# Changing an antibody Fv against a Nitrosomonas protein

The target is a heavy metal transport/detoxification protein from Nitrosomonas.

Target sequence: MPTTIVHIKGMTCGGCVSSVKAVLEKIPGVNNVEVSLINGQAIVQHDGSREDIVFSQVIEGAGFEVVRQQLS

Starting Fv, numbered sequentially along each chain: VH: QVQLVQSGAEVKKPGASVKVSCKGSGYTFTRHPLHWVRQAPGQRLEWIGEIIVIFGDPKYNQKFKGRVTLTVDISASTAYMELSSLRSEDTAVYYCARFVRSPTRSAFDIWGQGTLVTVSS VL: DVVMTQSPLSLPVTPGEPASISCRSSQSLVDYEGDNYFNWYLQKPGQSPQLLIYGASNRASGVPDRFSGSGSGTDFTLKISRVEAEDVGVYYCMQSFDIPPTFGQGTKVEIK

Structure prediction before any mutation:
């Protein structure tokens, strides 16, 4: 199952983490989302049906900056 | 050109509701959260809430809990703020503002022109 | 909520003189990477607020270089090296570190 690591700037509190997690979980094909405030990242387990730009568009729509993405 | 254009001034009686619109143009409406802020006469700016436009997901300042509703119509590139059970202390100018980052890191870079809401008997 | 405290609240100036405005937050606004979630806004008479400084020290597009921001964590300063007539208005600091975002009381800058 593909995993994408998204590096995010602007998450400064628990409310920010909840917002990022909530918007990523609404993307069809996402199975699991783990968001780390300390590491500034979201780990997205998904079925590979979505282009990487969808993750960045959703996070930016929530008001955060995507620094980079890594498929692993 | 990036703009936020709000609906016109409103005069309301206590207990009524008001719905203010905010139309965005010149940018991709779904890529930025939209926030609402008010300024009562002689008072500081006060945050009301935000809406994540792409999903229509609001977050509210608890001070306004139960009285404010934020919605969007993506096809019209328009956001709405509805405030119910109006009181005289709700008399204020209401602004919508776009939240952006990079290079402006967590800032309101574009503001609507403001909508005066007057609550009087 | 994070409390933002500005001083002074009123600042009469003569054109060509420097001006300085302080803002203190009730908690640190700097993240693990050293970035400050702190802004200055100017509200000119009869206008909406406009972004002046973001990230504590970065001028927004179109802002003259006579405006400079400094500080980190809890203590921030806005300086105007030589005040011009067009600089009158109310200056607000704002934090975007925690929810809800909060603003200072405002500093009214006016020509005496």
């Amino acid at each position: 199952m593909p995993t994408t690591i998204v590096h995010i700037k602007g998450m400064t509190c628990g409310g920010c983490v909840s917002s990022v997690k909530a918007v990523l979980e609404k993307i069809p094909g996402v199975n699991n989302v783990e968001v780390s405030l300390i590491n500034g990242q979201a780990i997205v387990q998904h079925d590979g049906s979505r282009e990487d730009i969808v993750f960045s568009q959703v996070i930016e729509g929530a008001g955060f900056e995507v620094v980079r993405q890594q498929l692993s | 050109q990036v703009q936020l254009v709000q609906s016109g001034a409103e005069v309301k009686k206590p207990g009524a509701s008001v719905k203010v619109s905010c139309k965005g143009s010149g940018y991709t409406f779904t890529r930025h959260p939209l926030h609402w802020v008010r300024q009562a006469p002689g008072q500081r700016l006060e945050w009301i809430g935000e809406i994540i436009v792409i999903f229509g997901d609001p977050k509210y300042n608890q001070k306004f809990k139960g009285r404010v509703t934020l919605t969007v119509d993506i096809s019209a590139s328009t956001a709405y703020m509805e405030l119910s059970s109006l009181r005289s202390e709700d008399t204020a100018v209401y602004y919508c503002a776009r939240f952006v980052r990079s290079p402006t890191r967590s800032a309101f870079d574009i503001w609507g022109q403001g909508t005066l809401v007057t609550v009087s008997s | 909520d994070v409390v933002m405290t500005q001083s002074p609240l009123s600042l009469p100036v003569t054109p060509g003189e420097p001006a300085s405005i302080s803002c203190r937050s009730s908690q640190s606004l700097v993240d693990y990477e050293g970035d400050n979630y702190f802004n200055w806004y100017l509200q000119k008479p009869g206008q909406s607020p406009q972004l002046l400084i973001y990230g504590a020290s970065n001028r927004a597009s179109g802002v003259p270089d006579r405006f400079s921001g400094s500080g980190s964590g809890t203590d921030f300063t806005l300086k105007i090296s030589r005040v011009e007539a067009e600089d009158v208005g109310v200056y607000y600091c704002m934090q975007s570190f925690d929810i809800p975002p909060t603003f200072g009381q405002g500093t009214k800058v006016e020509i005496k």

All structures and binding outcomes here come from computation rather than measurement.

## Mutant 1

The starting Fv is the first template. Its light chain takes tyrosine 32 to threonine, glutamate 33 to lysine and aspartate 98 to asparagine. Tyr32 rests against target Ile38, Glu33 forms a salt bridge with target Lys9, and Asp98 grazes target Thr12 and Cys13. What happens?

Prediction: Computed binding drops sharply, and the template stays. The mutant cannot be placed reliably on the target. Repulsion between the new lysine and target Lys9 is one plausible contributor.

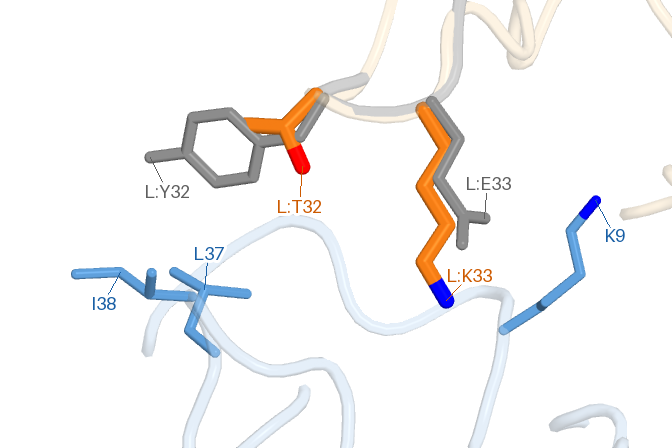
Light-chain glutamate 33 to lysine and tyrosine 32 to threonine, with old side chains gray, new ones orange, and target Lys9, Leu37 and Ile38 blue. Here and below, any dashes link polar atoms that lie close in one sampled model; the description keeps to bonds found in a majority of the models.

## Mutant 2

Heavy-chain histidine 32, heavy-chain lysine 59 and light-chain phenylalanine 97 all change to glutamine. His32 grazes target Gly61, Lys59 hydrogen-bonds to the target's Ser19 and Gly15 backbone, and Phe97 lies against target Thr12, hydrogen-bonding to it through its own backbone. Does glutamine serve?

Prediction: Predicted affinity is far lower, so the template stands. With no dependable pose, lost hydrogen bonding and aromatic packing are only suspected causes.

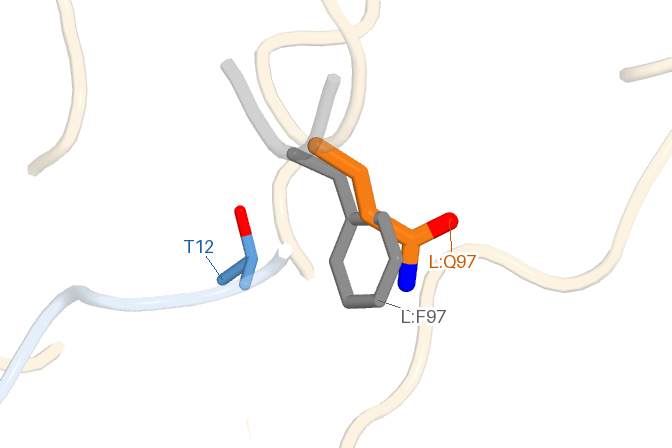
Light-chain phenylalanine 97 to glutamine, beside target Thr12.

## Mutant 3

The light chain takes tyrosine 32 to valine, isoleucine 99 to glutamine and proline 100 to arginine. Tyr32 touches target Ile38, Ile99 touches target Cys13 and Gly15, and Pro100 has no lasting contact. How does binding respond?

Prediction: The mutant is predicted to bind better and becomes the template. Gln99 lies against target Gly15 and Cys16 and hydrogen-bonds to the target's Ser19 and Cys16 backbone, perhaps satisfying exposed polar groups where a helix begins. Val32 and Arg100 make no lasting contact, and heavy-chain Lys59 loses its bond to target Gly15. No change is isolated as the cause.

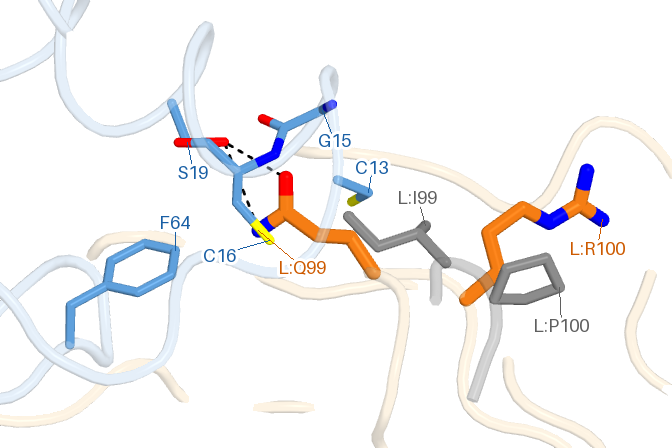
Light-chain isoleucine 99 to glutamine and proline 100 to arginine, with target Cys13, Gly15, Cys16 and Ser19.

## Mutant 4

The only change is light-chain aspartate 98 to proline. Asp98 merely brushes target Thr12 and Cys13. Does it matter?

Prediction: The modelled interface deteriorates badly, leaving no trustworthy pose, and the change is dropped. Such light contacts do not explain this; proline may force CDR-L3 into an unsuitable shape.

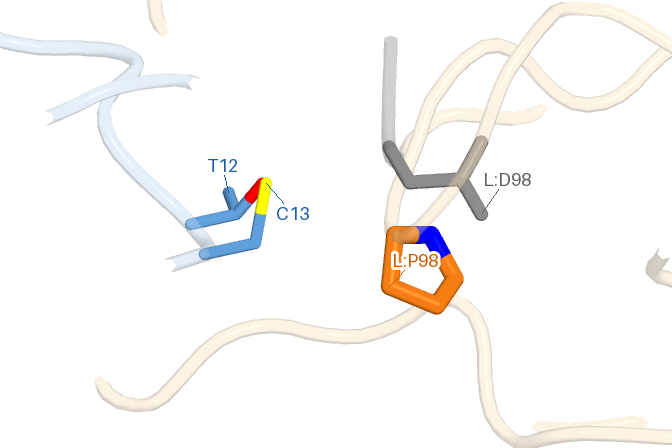
Light-chain aspartate 98 to proline, overlaid on the template's pose near target Thr12 and Cys13.

## Mutant 5

Heavy-chain proline 103 to aspartate joins light-chain aspartate 35 to tryptophan and phenylalanine 97 to leucine. Pro103 touches target Lys9 and Glu65, Asp35 salt-bridges to that lysine, and Phe97 holds target Thr12. What follows?

Prediction: The mutant is predicted to bind far more weakly and is set aside. Its pose is uncertain, but adding an acid near target Glu65 and removing one near target Lys9 could both cost.

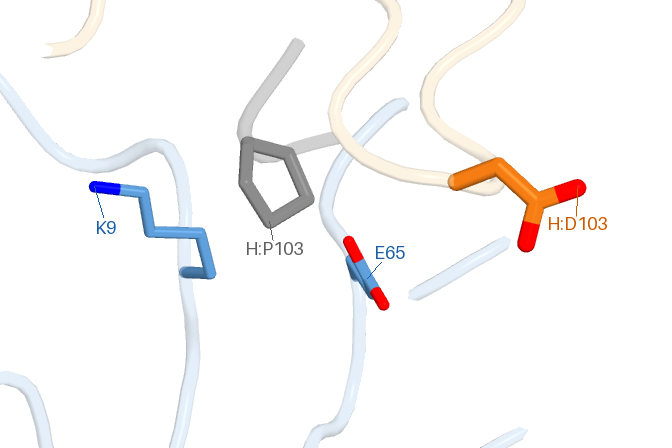
Heavy-chain proline 103 to aspartate, overlaid on the template's pose near target Lys9 and Glu65.

## Mutant 6

What does light-chain phenylalanine 97 to leucine do alone, at the contact with target Thr12?

Prediction: Computed binding goes down, and Phe97 stays. Leu97 keeps both the packing and the backbone hydrogen bond, so the contacts leave the loss unexplained. A broad ring may simply cover target Thr12 better.

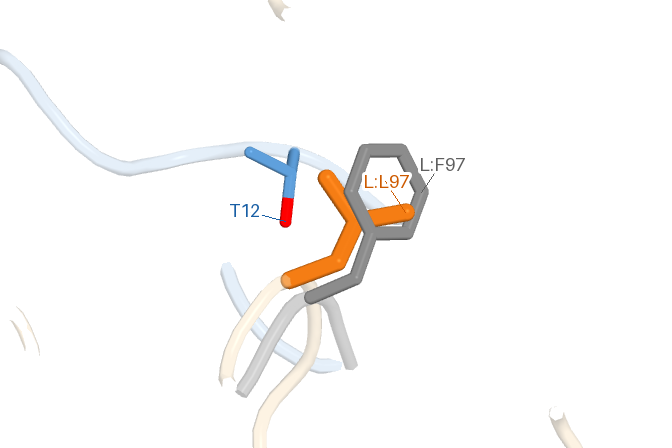
Light-chain phenylalanine 97 to leucine, beside target Thr12.

## Mutant 7

Heavy-chain isoleucine 52 to tryptophan and proline 103 to glutamate accompany light-chain aspartate 98 to glycine. Ile52 sits against target Val23 and Ala62, Pro103 meets target Lys9 and Glu65, and Asp98 skims target Thr12 and Cys13. What is the effect?

Prediction: Predicted affinity is much lower, with no reliable pose, and the template remains. Tryptophan may crowd the target's helices, glutamate may repel target Glu65, and glycine may loosen CDR-L3.

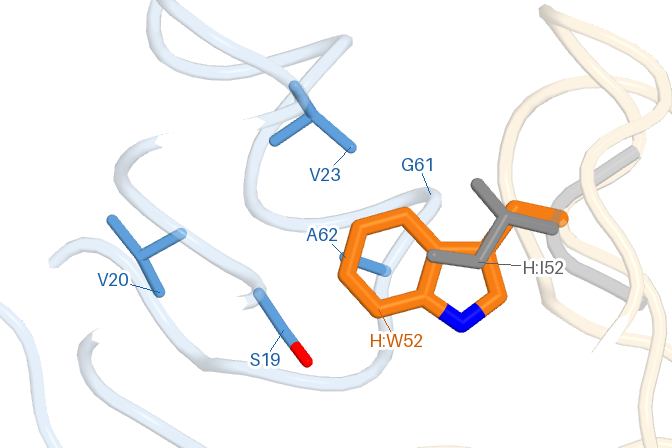
Heavy-chain isoleucine 52 to tryptophan, among target Ser19, Val20, Val23, Gly61 and Ala62.

## Mutant 8

Heavy-chain threonine 30 to serine comes with light-chain aspartate 35 to glutamine and phenylalanine 97 to leucine. Thr30 grazes target Gly61, Asp35 pairs with target Lys9, and Phe97 covers target Thr12. How does this fare?

Prediction: Computed binding falls steeply, and nothing is kept. No dependable pose emerges. The loss exceeds that from Leu97 alone, suggesting an added cost, perhaps from removing the salt bridge.

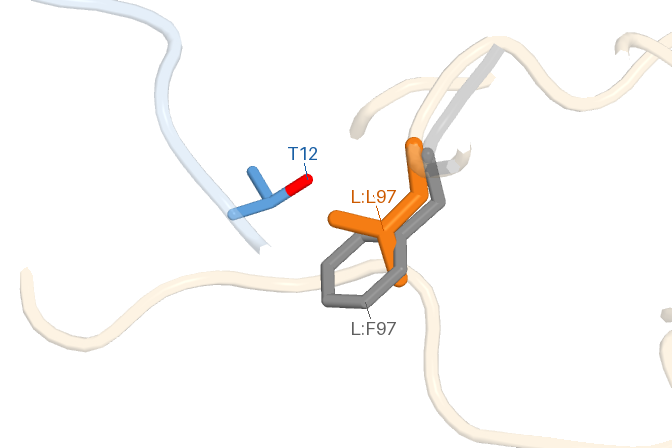
Light-chain phenylalanine 97 to leucine, overlaid on the template's pose at target Thr12.

## Mutant 9

The heavy chain takes phenylalanine 55 to glutamate and phenylalanine 99 to histidine. Phe55 lies across target Val23, Lys26 and Val58, and Phe99 against target Gly63. Do polar residues suit these sites?

Prediction: The mutant is predicted to bind worse and is not adopted. Glu55 retains target Val23 and Lys26 but loses Val58, while His99 hardly reaches target Gly63. New packing by heavy-chain Ile54 against target Val58 and Gly61 apparently does not compensate.

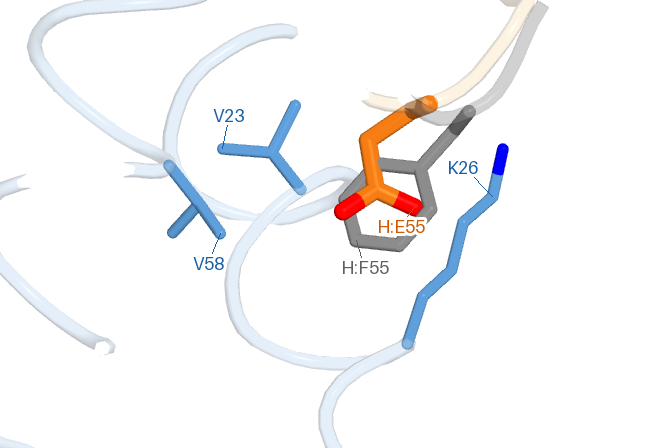
Heavy-chain phenylalanine 55 to glutamate, with target Val23, Lys26 and Val58.

## Mutant 10

The heavy chain takes histidine 32 to tyrosine and aspartate 57 to leucine. His32 brushes target Gly61, and Asp57 salt-bridges to target Lys26. What results?

Prediction: Predicted affinity is about the same, so the template stays. Tyr32 still only brushes target Gly61, while Leu57 trades the salt bridge for packing against target Val23 and Lys26. Heavy-chain Arg101 gains a hydrogen bond to the target's Gly63 backbone, and light-chain Gln99 loses its bond to target Cys16. Gains and losses may cancel.

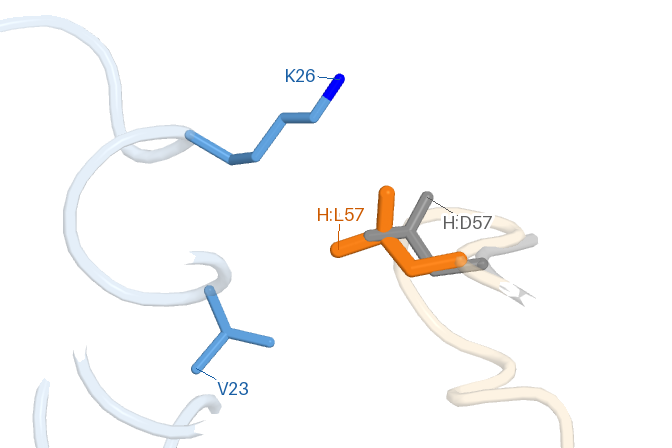
Heavy-chain aspartate 57 to leucine, with target Val23 and Lys26.

## Mutant 11

Heavy-chain histidine 32 to arginine joins light-chain aspartate 31 to tryptophan and phenylalanine 97 to alanine. His32 skims target Gly61, Asp31 salt-bridges to target Lys9, and Phe97 covers target Thr12. Where does binding go?

Prediction: The modelled interface deteriorates greatly, and the changes are discarded. The pose is unresolved, though losing an acid and a ring plausibly weakens the hold around target Lys9 and Thr12.

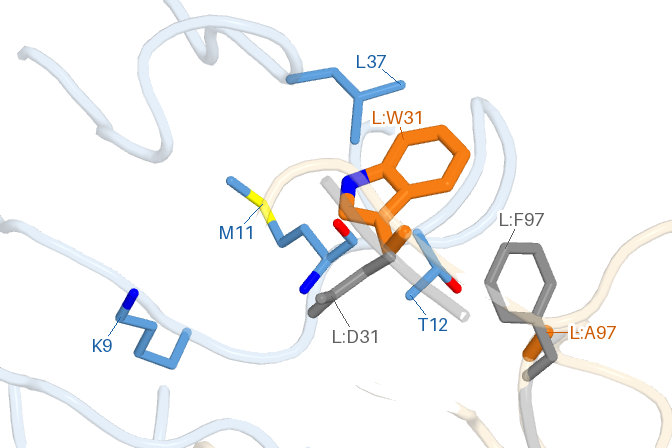
Light-chain aspartate 31 to tryptophan and phenylalanine 97 to alanine, with target Lys9, Met11, Thr12 and Leu37.

## Mutant 12

What does heavy-chain aspartate 57 to leucine do alone, given that Asp57 salt-bridges to target Lys26?

Prediction: Computed binding goes up, giving a new template. Leu57 meets target Val23 and Lys26, probably favoring the valine and the lysine's hydrocarbon stem. The hydrogen-bond exchange of mutant 10 recurs; in addition, heavy-chain Lys59 regains the target's Gly15 backbone and light-chain Asp98 settles against target Cys13. The comparison suggests that heavy-chain Tyr32 offset leucine's benefit earlier.

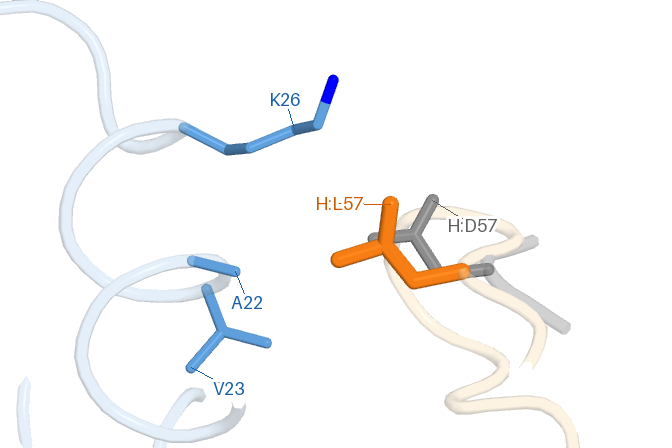
Heavy-chain aspartate 57 to leucine, with target Ala22, Val23 and Lys26.

## Mutant 13

Heavy-chain isoleucine 52 to valine and phenylalanine 55 to glutamate accompany light-chain aspartate 35 to tyrosine. Ile52 touches target Val23 and Ala62, Phe55 spans target Val23, Lys26 and Val58, and Asp35 pairs with target Lys9. What is the net effect?

Prediction: Computed binding is essentially unchanged, and the template is retained. Val52 and Glu55 keep their predecessors' partners. Tyr35 only grazes target Lys9, and light-chain Asp31 loses its salt bridge too. The contacts just gained at target Gly15 and Cys13 disappear, but heavy-chain Ile54 now meets target Gln57 and Val58, possibly compensating.

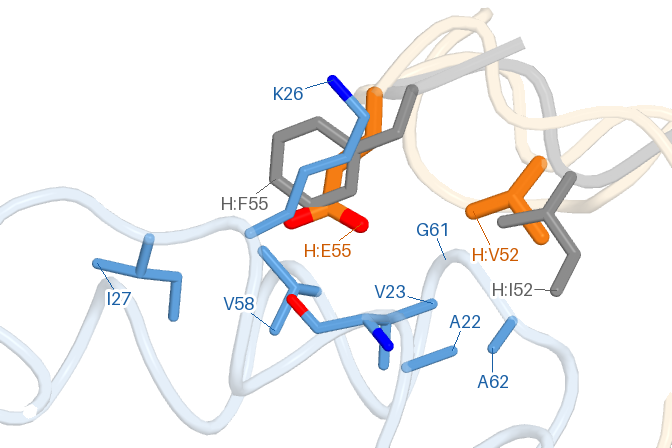
Heavy-chain phenylalanine 55 to glutamate and isoleucine 52 to valine, with target Val23, Lys26, Val58 and Ala62.

## Mutant 14

The light chain takes glutamate 33 to aspartate, glutamine 99 to methionine and proline 101 to arginine. Glu33 pairs with target Lys9, Gln99 touches target Gly15 and Cys16 and hydrogen-bonds to target Ser19, and Pro101 has no lasting contact. How does this compare?

Prediction: The mutant is predicted to bind more tightly and becomes the template. Asp33 keeps the salt bridge, Met99 spans target Cys13, Gly15 and Cys16, and Arg101 finds no stable target partner. Heavy-chain Lys59 shifts its hydrogen bond from target Gly15 to Ser18, heavy-chain Arg101 loses its bond to target Gly63, and light-chain Asp98 eases off target Cys13. Flexible, nonpolar methionine may suit the cysteines, though its contribution is not isolated.

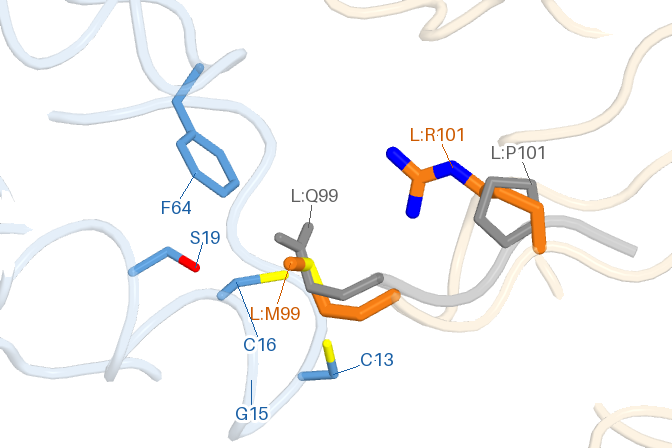
Light-chain glutamine 99 to methionine and proline 101 to arginine, with target Cys13, Gly15, Cys16 and Ser19.

## Mutant 15

The heavy chain takes valine 100 to tyrosine and proline 103 to lysine. Val100 has no lasting target contact, and Pro103 now only skims target Lys9 and Glu65. What happens?

Prediction: The modelled interface improves, and both changes enter the template. Lys103 hydrogen-bonds to target Glu65 through its backbone, plausibly using the amide hydrogen that proline lacks. Tyr100 makes no lasting contact but could shape the loop. The gain comes despite heavy-chain Arg101 approaching the similarly charged target Lys9.

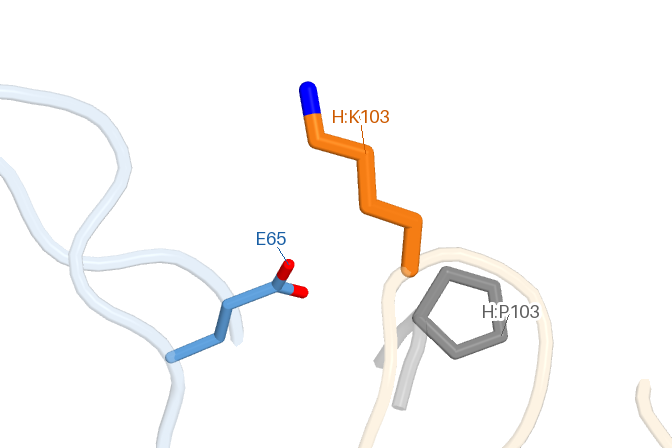
Heavy-chain proline 103 to lysine, beside target Glu65.

## Mutant 16

Heavy-chain leucine 57 to aspartate and lysine 103 to proline join light-chain methionine 99 to isoleucine. Leu57 touches target Ala22, Val23 and Lys26, Lys103 bonds to target Glu65, and Met99 spans target Cys13, Gly15 and Cys16. How do the starting residues perform here?

Prediction: Predicted affinity is far lower, so the template holds. Asp57 regains its salt bridge, Pro103 touches target Glu65 without hydrogen bonding, and Ile99 reaches only target Gly15. Heavy-chain Lys59 loses its bond to target Ser18. The lost packing and hydrogen bonds seem to dominate, even though heavy-chain Arg101 leaves target Lys9 to pair with target Glu60.

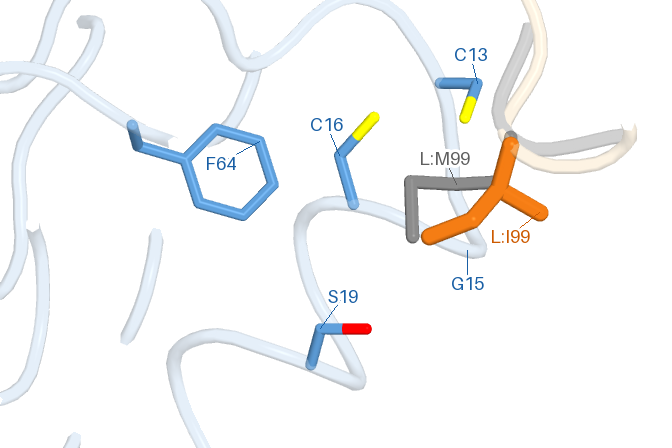
Light-chain methionine 99 to isoleucine, with target Cys13, Gly15 and Cys16.

## Mutant 17

Heavy-chain phenylalanine 99 to tyrosine accompanies light-chain aspartate 35 to asparagine and tyrosine 37 to aspartate. Phe99 meets target Gly63, Asp35 pairs with target Lys9, and Tyr37 covers target Gly10 and Thr12. What follows?

Prediction: Computed binding goes down markedly, and the template stays. Tyr99 still meets target Gly63, but Asn35 disengages and Asp37 scarcely reaches target Thr12. Light-chain Asp31 swaps its salt bridge for contact with that threonine. The weakened CDR-L1 contacts are a likely, unisolated cause.

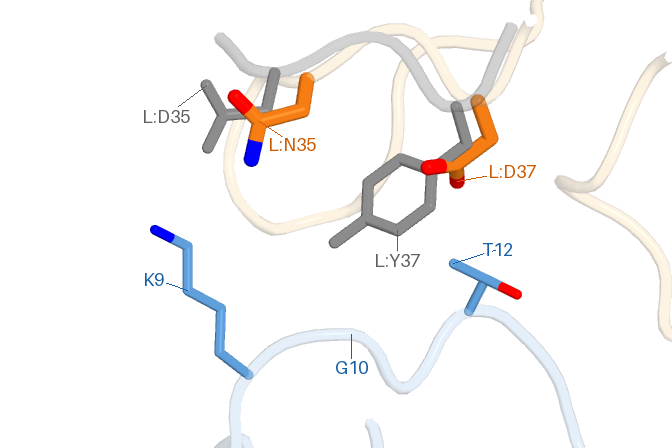
Light-chain tyrosine 37 to aspartate and aspartate 35 to asparagine, with target Lys9, Gly10 and Thr12.

## What the predictions favor

Mutant 15 is the best design and is predicted to bind far better than the start. It carries heavy-chain Leu57, Tyr100 and Lys103, and light-chain Val32, Asp33, Met99, Arg100 and Arg101.

Final sequence: VH: QVQLVQSGAEVKKPGASVKVSCKGSGYTFTRHPLHWVRQAPGQRLEWIGEIIVIFGLPKYNQKFKGRVTLTVDISASTAYMELSSLRSEDTAVYYCARFYRSKTRSAFDIWGQGTLVTVSS VL: DVVMTQSPLSLPVTPGEPASISCRSSQSLVDVDGDNYFNWYLQKPGQSPQLLIYGASNRASGVPDRFSGSGSGTDFTLKISRVEAEDVGVYYCMQSFDMRRTFGQGTKVEIK

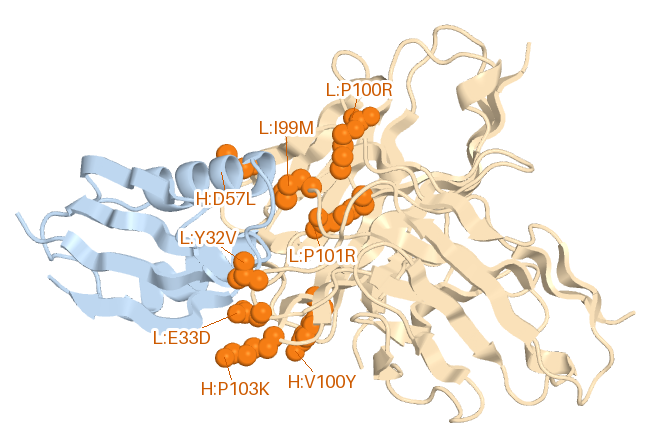
The final complex, with the target pale blue, the binder pale orange and side chains that differ from the start as orange spheres.

On the heavy chain, the predictions favor nonpolar Pro33, Ile52, Phe55 and Leu57 against the target's helices, with Phe99 against target Gly63. Leu57 is the only individually demonstrated gain, while Val52 and Glu55 are tolerated in one combination. Polar contacts complete this side: Arg31 pairs with target Glu60, Lys59 bonds to target Ser18, and the Lys103 backbone bonds to target Glu65.

On the light chain, they favor acids at 31, 33 and 35 around target Lys9, aromatic rings at 37 and 97 around target Thr12, and a long, flexible side chain at 99, such as methionine, against the target's cysteines.

They argue most directly against light-chain proline at 98 and leucine at 97. Combined changes also suggest avoiding tryptophan at heavy-chain 52, acids at heavy-chain 103, lysine at light-chain 33 and loss of the ring at light-chain 37.